The target is a DUF4160 domain-containing protein from Gammaproteobacteria.

Target sequence: MISTFRDYELQDKNHCHAHIEVNPTGLLDVDIIEKNEHHQTELCDISFEKLDGKTRIKGKEAQHQWQMDLDDRDATELHHLISEANEEYEILMRDL

Starting antibody Fv, with heavy (HC) and light (LC) chains each numbered sequentially: VH: QITLKESGPTLVKPTQTLTLTCTVSGFSLTDDAVHWIRQPPGKALEWLGVIWDSGEKEYNAAFMSRLTITKDNSKNQVVLTMNNMDPVDTATYYCARENSKIIALDYWGQGTLVTVSS VL: DIQMTQSPSSLSASVGDRVTITCKASQDISTGLAWYQQKPGKAPKLLIYDASIRLTGVPDRFSGSGYGTDFTFTISSLQPEDIATYFCQQSLKSPYTFGQGTKLEIK

Backbone model:
């Protein structure tokens, strides 16, 4: 199982850059380079909200919530990577 | 059990305002979005609009001037209002949930046929 | 607006046949596509999202593929209960438009 990595430009005022790791163990790692922000969230706790001209990715944890805005095409790619990883993770957990 | 149910008038006169209520159960309106879609008899599905978990809304530009979507999270209700109805607006109206993780309409109401005529 | 064009508009096939329906987007939608089944008098039912991911509980004979503008929905071995109209929908950006549908009948 190999992690997938992507770099995306955020749709915020400063056009920050996010380094994304979709981890096959069921985790999403997000590093927002210019802000020195780091987030690690279970894939099952990631959600998507489409807004006019962009998509908001939201991470929910018990005591920590974060979000980032991507253009719709990048968000669609990330959603696909997460969906594939979730499917693989569910198969793995069933077989254990 | 996740369910959505459309309710409201089934007959509306031209120029009147249509108000439909989607009552949801088995999920929270603070977690998932609700879309409105209609289907004229024997024709394709038409996407009307969405209200997101955040309360933000998007409308199909073709209907934007006469369409309003609102919700009450505590009552589990989403309301569609469409002004200035015309006979061409005769259709079955559906509400459907967008699962924020699937990004597709995984549960649909049964639909309600709205006829616009005198 | 992104237009979704399905082919064919109608299709007649025998039980056991492989059935293929295509959906073309007027602009790149990546994998942002869903497939729905609608039986007469019923609401649509989601089968496939994200171009190729089957919803839990959907039989393995249903599959989807594609990327960008050209998408394919396949029933590997048609069953009598698969008679319906099938719709695609793009999920990339508003308005989230539907294809015009493909009516599937048994010979």
């Amino acid at each position: 199982m190999i992690s997938t990595f992507r770099d995306y430009e955020l749709q915020d005022k400063n056009h920050c850059h996010a380094h994304i790791e979709v981890n096959p163990t069921g985790l999403l790692d997000v590093d927002i380079i210019e802000k020195n922000e780091h987030h690690q969230t279970e894939l099952c706790d990631i959600s998507f909200e489409k807004l006019d001209g962009k998509t908001r990715i939201k991470g929910k944890e018990a005591q920590h919530q974060w979000q980032m805005d991507l253009d719709d095409r990048d968000a669609t790619e990330l959603h696909h990577l997460i969906s594939e990883a979730n499917e693989e993770y569910e198969i793995l957990m069933r077989d254990l | 059990q996740i369910t959505l149910k459309e309710s409201g008038p089934t007959l509306v006169k031209p120029t009147q305002t249509l108000t439909l209520t989607c009552t949801v159960s088995g999920f929270s309106l603070t977690d998932d979005a609700v879309h409105w879609i209609r289907q004229p008899p024997g024709k394709a599905l038409e996407w009307l609009g969405v209200i997101w978990d955040s309360g933000e809304k998007e409308y199909n530009a073709a209907f934007m001037s006469r369409l309003t979507i609102t919700k009450d999270n505590s009552k589990n209700q989403v309301v569609l209002t469409m002004n200035n109805m015309d006979p061409v607006d005769t259709a079955t109206y559906y509400c459907a949930r967008e699962n924020s993780k699937i990004i597709a309409l995984d549960y649909w109401g049964q639909g309600t046929l709205v006829t616009v005529s005198s | 607006d992104i237009q979704m064009t399905q082919s064919p508009s109608s299709l007649s096939a025998s039980v056991g046949d492989r059935v293929t329906i295509t959906c073309k987007a007027s602009q790149d939608i990546s994998t942002g596509l869903a497939w729905y089944q609608q039986k007469p008098g019923k609401a649509p039912k989601l089968l496939i999202y994200d171009a190729s991911i089957r919803l839990t509980g959907v039989p393995d004979r249903f599959s989807g593929s594609g990327y960008g503008t050209d998408f394919t929905f396949t029933i590997s071995s048609l069953q009598p209960e698969d008679i319906a109209t099938y719709f695609c929908q793009q999920s990339l950006k508003s308005p989230y438009t539907f294809g015009q549908g493909t009516k599937l009948e048994i010979k």

All structures and binding changes described here are computed predictions, not measurements.

The first variant is LC S52T, in CDR-L2, where the serine only grazes target H80. Its predicted binding is judged equivalent to that of the starting design, which remains the current lead. Threonine meets H80 just as lightly, so the added methyl seems to find nothing to do.

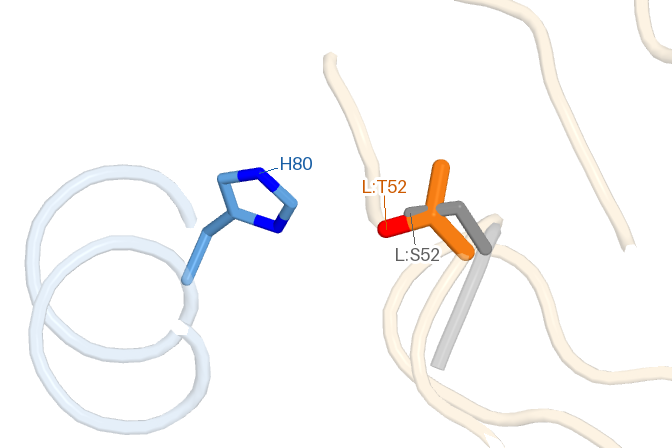
LC S52T beside target H80, with the old side chain in gray, the new one in orange and the target in blue. In every panel, a dashed line is a polar contact in that particular model; the text goes by what most predictions agree on, which may be fewer bonds.

HC D53Q changes a CDR-H2 aspartate that forms a salt bridge with target K58 but also sits close to the like charge of target E49. When you put it into the binder, predicted affinity rises, and the variant becomes the current lead. Glutamine gives up the salt bridge and rests against E49. Relieving the repulsion between two carboxylates is probably worth more than the lost ion pair.

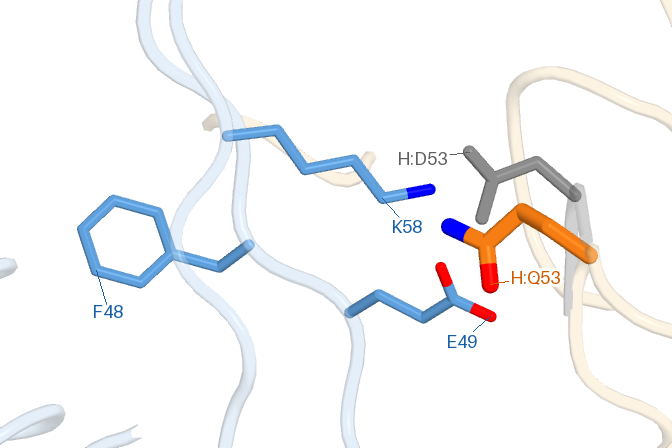
HC D53Q with target F48, E49 and K58.

LC L92N replaces a CDR-L3 leucine that lies across target D72, R73 and T76. The variant is modelled as a worse binder than the current lead and is dropped. Asparagine hydrogen bonds to T76 but loses the broader packing, while LC D50 trades its bonds to target H79 and S83 for one to H80. A polar contact apparently cannot replace leucine's coverage of this helical surface.

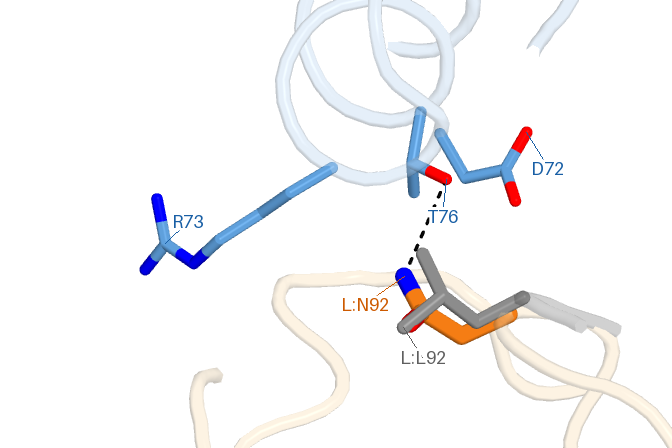
LC L92N with target D72, R73 and T76.

LC T31N/S91I alters a CDR-L1 threonine resting on target H80 and a CDR-L3 serine whose backbone hydrogen bonds to target K50. With this pair, computed binding comes out far weaker than for the current lead, and neither edit is kept. Both local contacts survive, and HC E98 gains a salt bridge with K50. However, HC S54 loses its bond to target E49, and LC S30 and LC I53 come away from target R73 and E84. A bulky isoleucine near K50 may shift the whole fit, though the two edits cannot be separated.

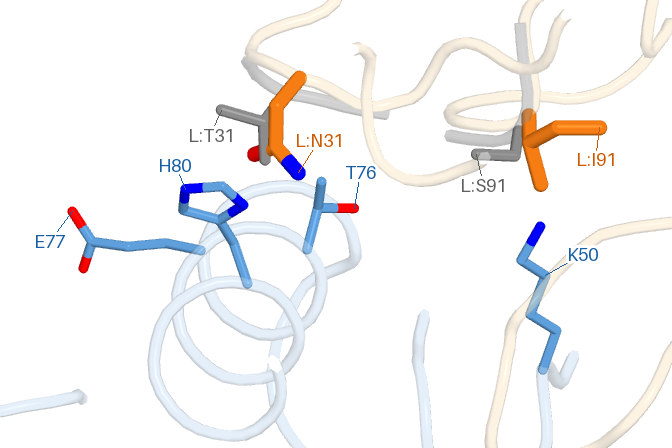
LC T31N/S91I with target K50, T76, E77 and H80.

LC Y96K swaps out a CDR-L3 tyrosine that leans on target K50. Should the binder carry it, affinity is expected to fall, so the tyrosine stays. The new lysine puts a positive charge next to K50, and that repulsion, with the loss of the ring, is the likely cost. Elsewhere, the LC L92 backbone gains a bond to K50 and LC S30 loses its packing against target R73.

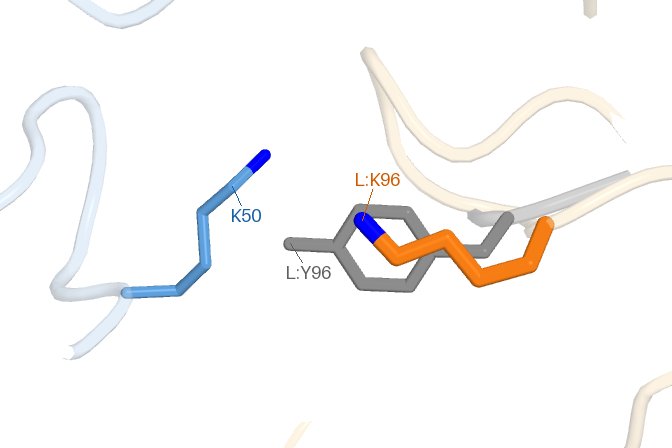
LC Y96K beside target K50.

HC I102L is at a CDR-H3 position whose backbone hydrogen bonds to target H79. Set against the current lead, its predicted binding is equivalent, and the edit is not retained. The backbone bond persists, as one might expect between two isomers. LC Y96 slips off target K50, the LC L92 backbone bonds to that lysine, and LC D50 switches partners as it does with LC L92N, all with little net effect.

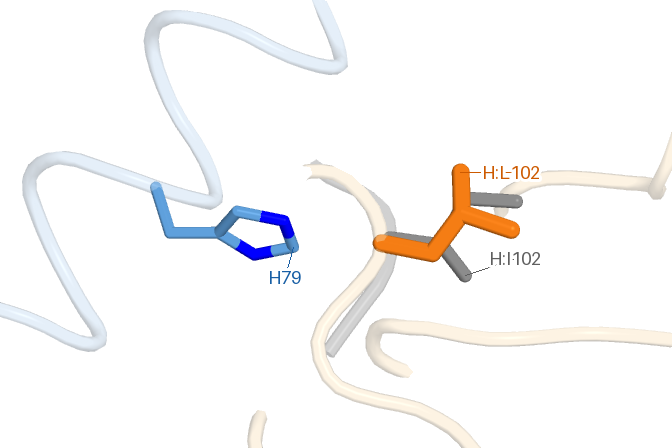
HC I102L beside target H79.

LC I53F edits a CDR-L2 isoleucine in contact with target S83 and E84. When you put phenylalanine here, modelled affinity rises, and this becomes the current lead. The ring keeps both neighbours and also reaches target H80 and E87, spanning successive helical turns. That wider coverage is the likely gain. LC D50 meanwhile bonds to the H80 side chain and gives up its earlier hydrogen bonds, which suggests they are dispensable.

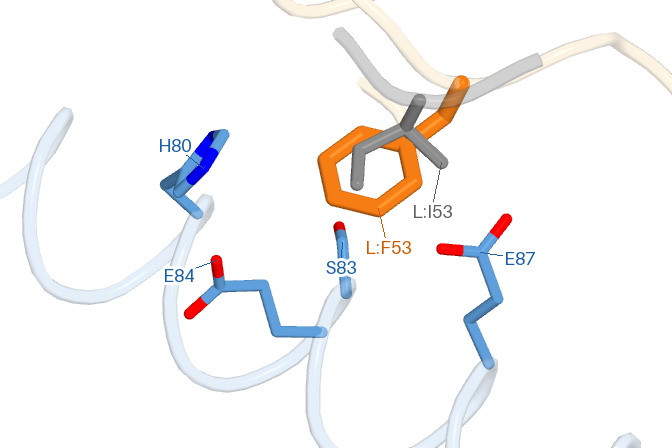
LC I53F with target H80, S83, E84 and E87.

LC D50K reverses the charge of that CDR-L2 aspartate, which sits against target H79 and H80 and hydrogen bonds to the latter. The variant is predicted to be a far worse binder than the current lead and is discarded. No reliable pose emerges, so there are no new contacts to read. A long, positive side chain may fit poorly beside the histidines, but that is conjecture.

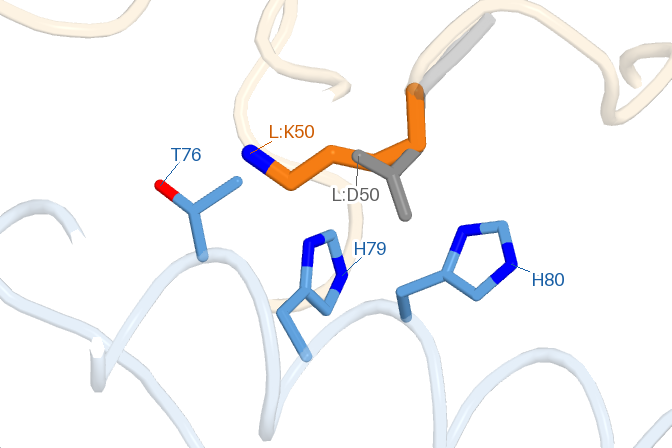
LC D50K with target T76, H79 and H80.

LC D50E keeps the charge beside the same histidines and adds one methylene. With it, predicted binding comes out weaker than for the current lead, so aspartate stays. Glutamate touches and hydrogen bonds to target H79 but no longer engages H80. Since the charge is unchanged, the extra length is the plausible problem.

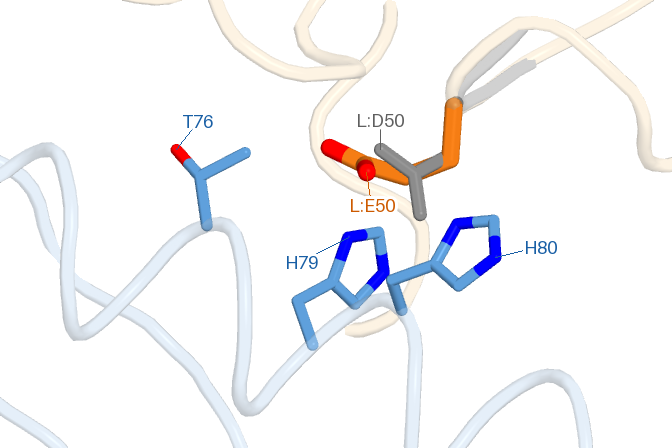
LC D50E with target T76, H79 and H80.

LC K93N replaces a CDR-L3 lysine that only brushes target D72. Should the binder carry it, affinity is expected to hold steady, and the current lead is unchanged. Asparagine makes equally little contact. Despite the opposite charges, the lysine and D72 do not appear to form a useful pair.

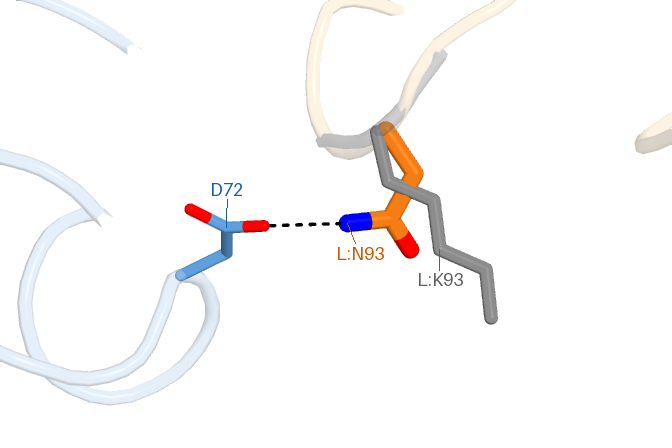
LC K93N beside target D72.

HC T30Y puts a large aromatic into CDR-H1, where threonine has no consistent contact with the target. Its computed binding is judged equivalent to that of the current lead, and the edit is left out. Tyrosine finds no stable partner either, presumably because the position is too far from the target.

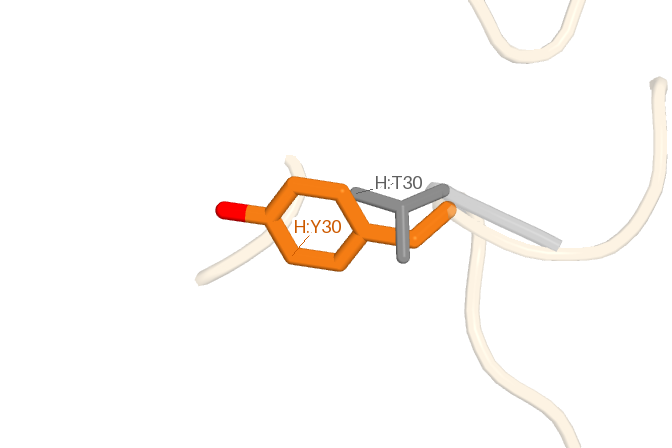
HC T30Y, with no target residue near enough to be drawn.

HC W52R changes a CDR-H2 tryptophan that lies against target E49 and K50 and hydrogen bonds to the K50 backbone. When you put arginine in its place, predicted affinity rises, and the variant takes over as the current lead. Arginine preserves all those contacts, and HC E56 now settles against target L51. The likely advantage is that it still offers a flat group that donates hydrogen bonds, while adding positive charge beside E49.

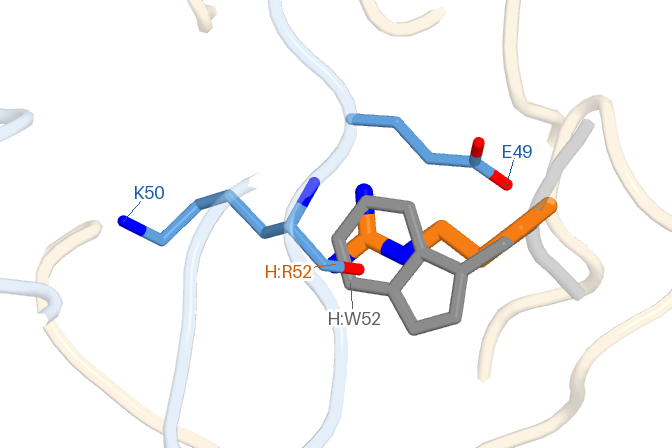
HC W52R with target E49 and K50.

HC K101V shortens a CDR-H3 lysine that bonds through its side chain to the backbone of target C44, and through its own backbone to target H79. The variant is modelled as a worse binder than the current lead, so the lysine remains. Valine keeps the H79 bond but has neither the reach nor the donor for C44, which probably accounts for the decline.

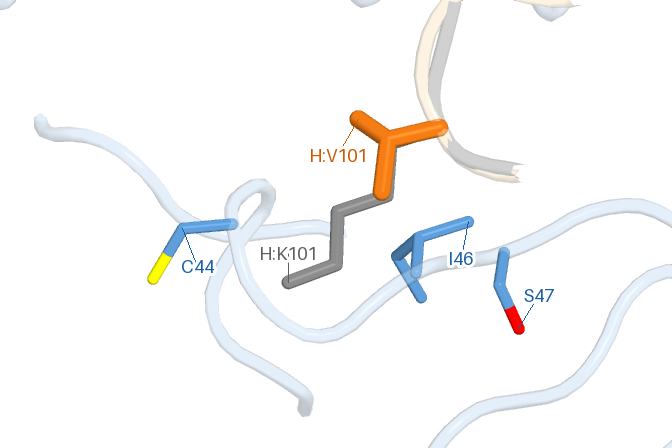
HC K101V with target C44, I46 and S47.

HC S100I/LC S30Q edits two serines. The first, in CDR-H3, pairs backbone to backbone with target F48, and the second, in CDR-L1, skims target R73 and T76. With both edits, computed binding comes out far weaker than for the current lead, and neither is carried forward. Isoleucine keeps the F48 bond and touches target S47. Glutamine lies against R73 and T76 and bonds to both the side chain and backbone of R73, while LC Y67 loses its own bond to that arginine. These mostly richer contacts do not explain so large a drop, and neither edit can be singled out.

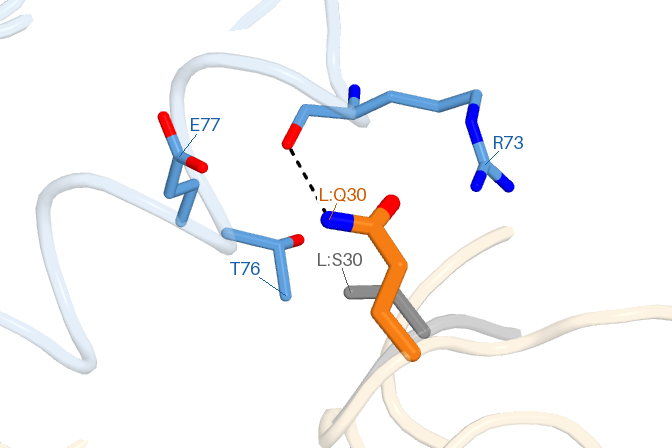
The LC S30Q edit with target R73, T76 and E77.

LC F53I restores isoleucine where the ring covers target H80, S83, E84 and E87. Should the binder carry this reversion, affinity is expected to fall, so phenylalanine is kept. Isoleucine holds on to S83 alone, supporting the idea that the ring's value lies in its reach along the helix.

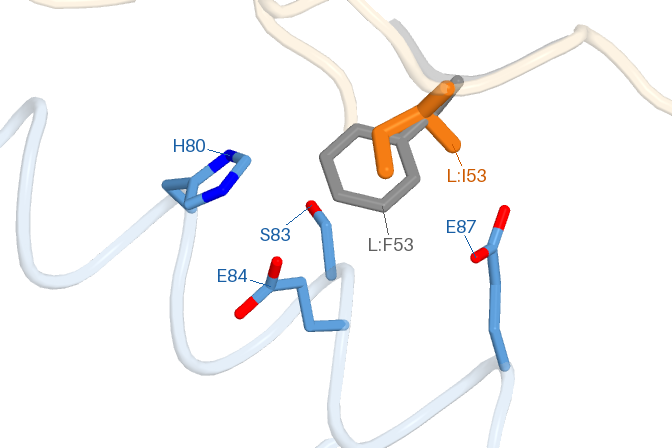
LC F53I with target H80, S83, E84 and E87.

HC E58Q/LC S91D changes a CDR-H2 glutamate near the like charge of target D52, along with the CDR-L3 serine whose backbone bonds to target K50. Compared with the current lead, its predicted binding is judged better, and both edits are carried forward. Glutamine only brushes target K50, L51 and D52. Aspartate keeps the backbone bond to K50, though LC L92 loses its own. Less repulsion at D52, a negative charge near K50, or both could be responsible, as neither edit is tested alone.

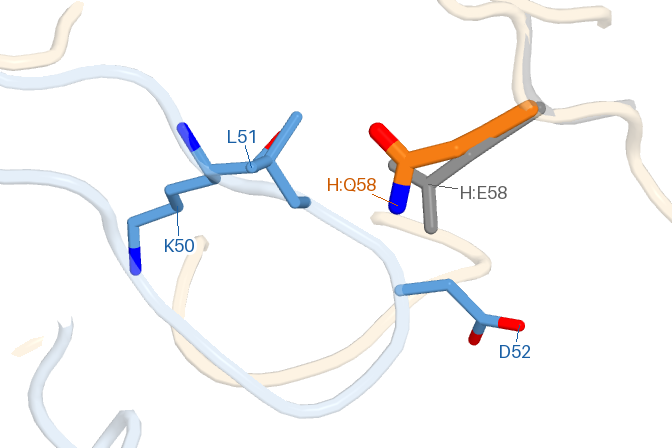
The HC E58Q edit with target K50, L51 and D52.

HC R52F returns an aromatic to the position where arginine rests on target E49 and K50 and bonds to the K50 backbone. The variant is predicted to be a worse binder than the current lead, and arginine stays. Phenylalanine retains the packing but lacks the donor and the charge, so shape alone seems insufficient here. HC Q58 gains a bond to the target L51 backbone and LC Y96 moves against K50, without making up the difference.

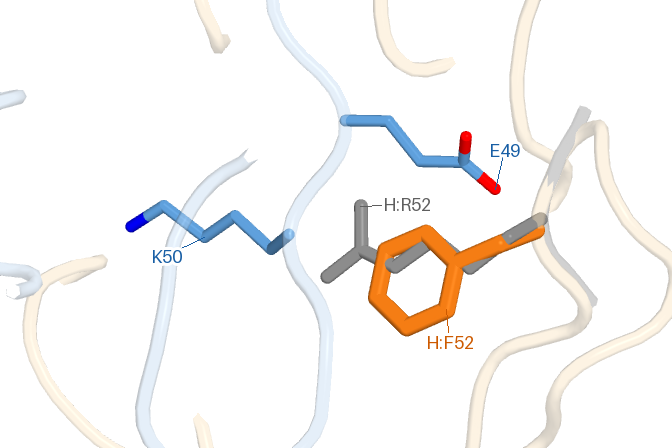
HC R52F with target E49 and K50.

LC D50G removes the side chain that touches target H79 and H80 and hydrogen bonds to H80. With glycine, modelled binding comes out about equal to the current lead, which stands. Only a glancing contact with H80 is left, so the aspartate's interactions appear to bring little net benefit. Read alongside lysine and glutamate, this suggests that staying small matters more here than being acidic.

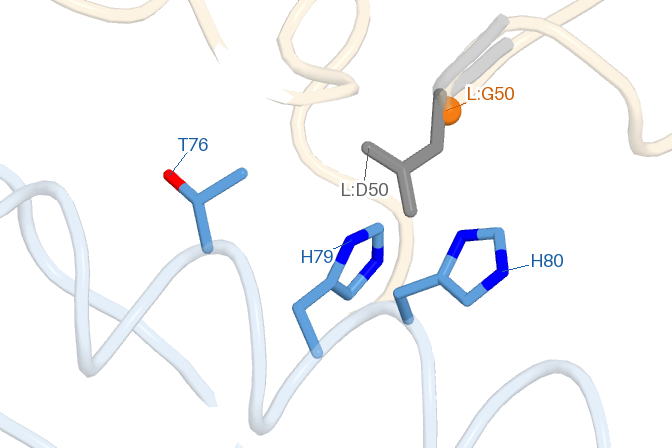
LC D50G with target T76, H79 and H80.

The best design overall carries HC W52R/D53Q/E58Q and LC I53F/S91D. It is predicted to bind far better than the start, with a confidently modelled interface.

Final sequence: VH: QITLKESGPTLVKPTQTLTLTCTVSGFSLTDDAVHWIRQPPGKALEWLGVIRQSGEKQYNAAFMSRLTITKDNSKNQVVLTMNNMDPVDTATYYCARENSKIIALDYWGQGTLVTVSS VL: DIQMTQSPSSLSASVGDRVTITCKASQDISTGLAWYQQKPGKAPKLLIYDASFRLTGVPDRFSGSGYGTDFTFTISSLQPEDIATYFCQQDLKSPYTFGQGTKLEIK

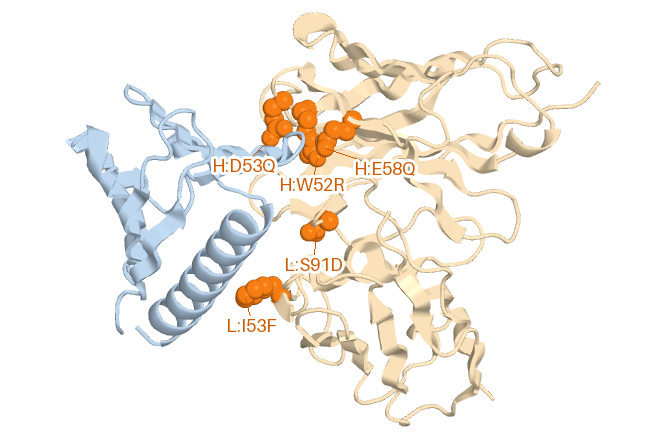
The whole final complex, with the target in pale blue, the binder in pale orange and side chains that differ from the start as orange spheres.

The predictions favor a binder that serves two surfaces of this target. Along the strand around target F48, E49 and K50, they favor backbone hydrogen bonds and compatible charges. HC 52 does best as arginine, which combines packing, a donor and positive charge, and HC 53 does better as a neutral amide than as an acid. In the final model HC Q53 and HC S100 bond to the F48 backbone, HC S54 bonds to E49, and HC D31 pairs with target K60. HC 101 appears to need a long donor to reach target C44. A neutral HC 58 and an acidic LC 91 are favored as a pair.

On the helical surface, the predictions favor broad packing, with an aromatic at LC 53 spanning target H80 to E87 and leucine at LC 92 against target D72 and R73. LC D28 pairs with R73, LC Y49 rests on target H79, and HC I103 bridges the two surfaces, though none of these three is varied. LC 50 is best kept short.

They disfavor like charges facing target E49 or K50, longer side chains at LC 50, and giving up packing at LC 92 for a hydrogen bond. Both double edits that put isoleucine in place of a backbone-bonding serine, at LC 91 or HC 100, are also best avoided, although the partner edits may be as much to blame.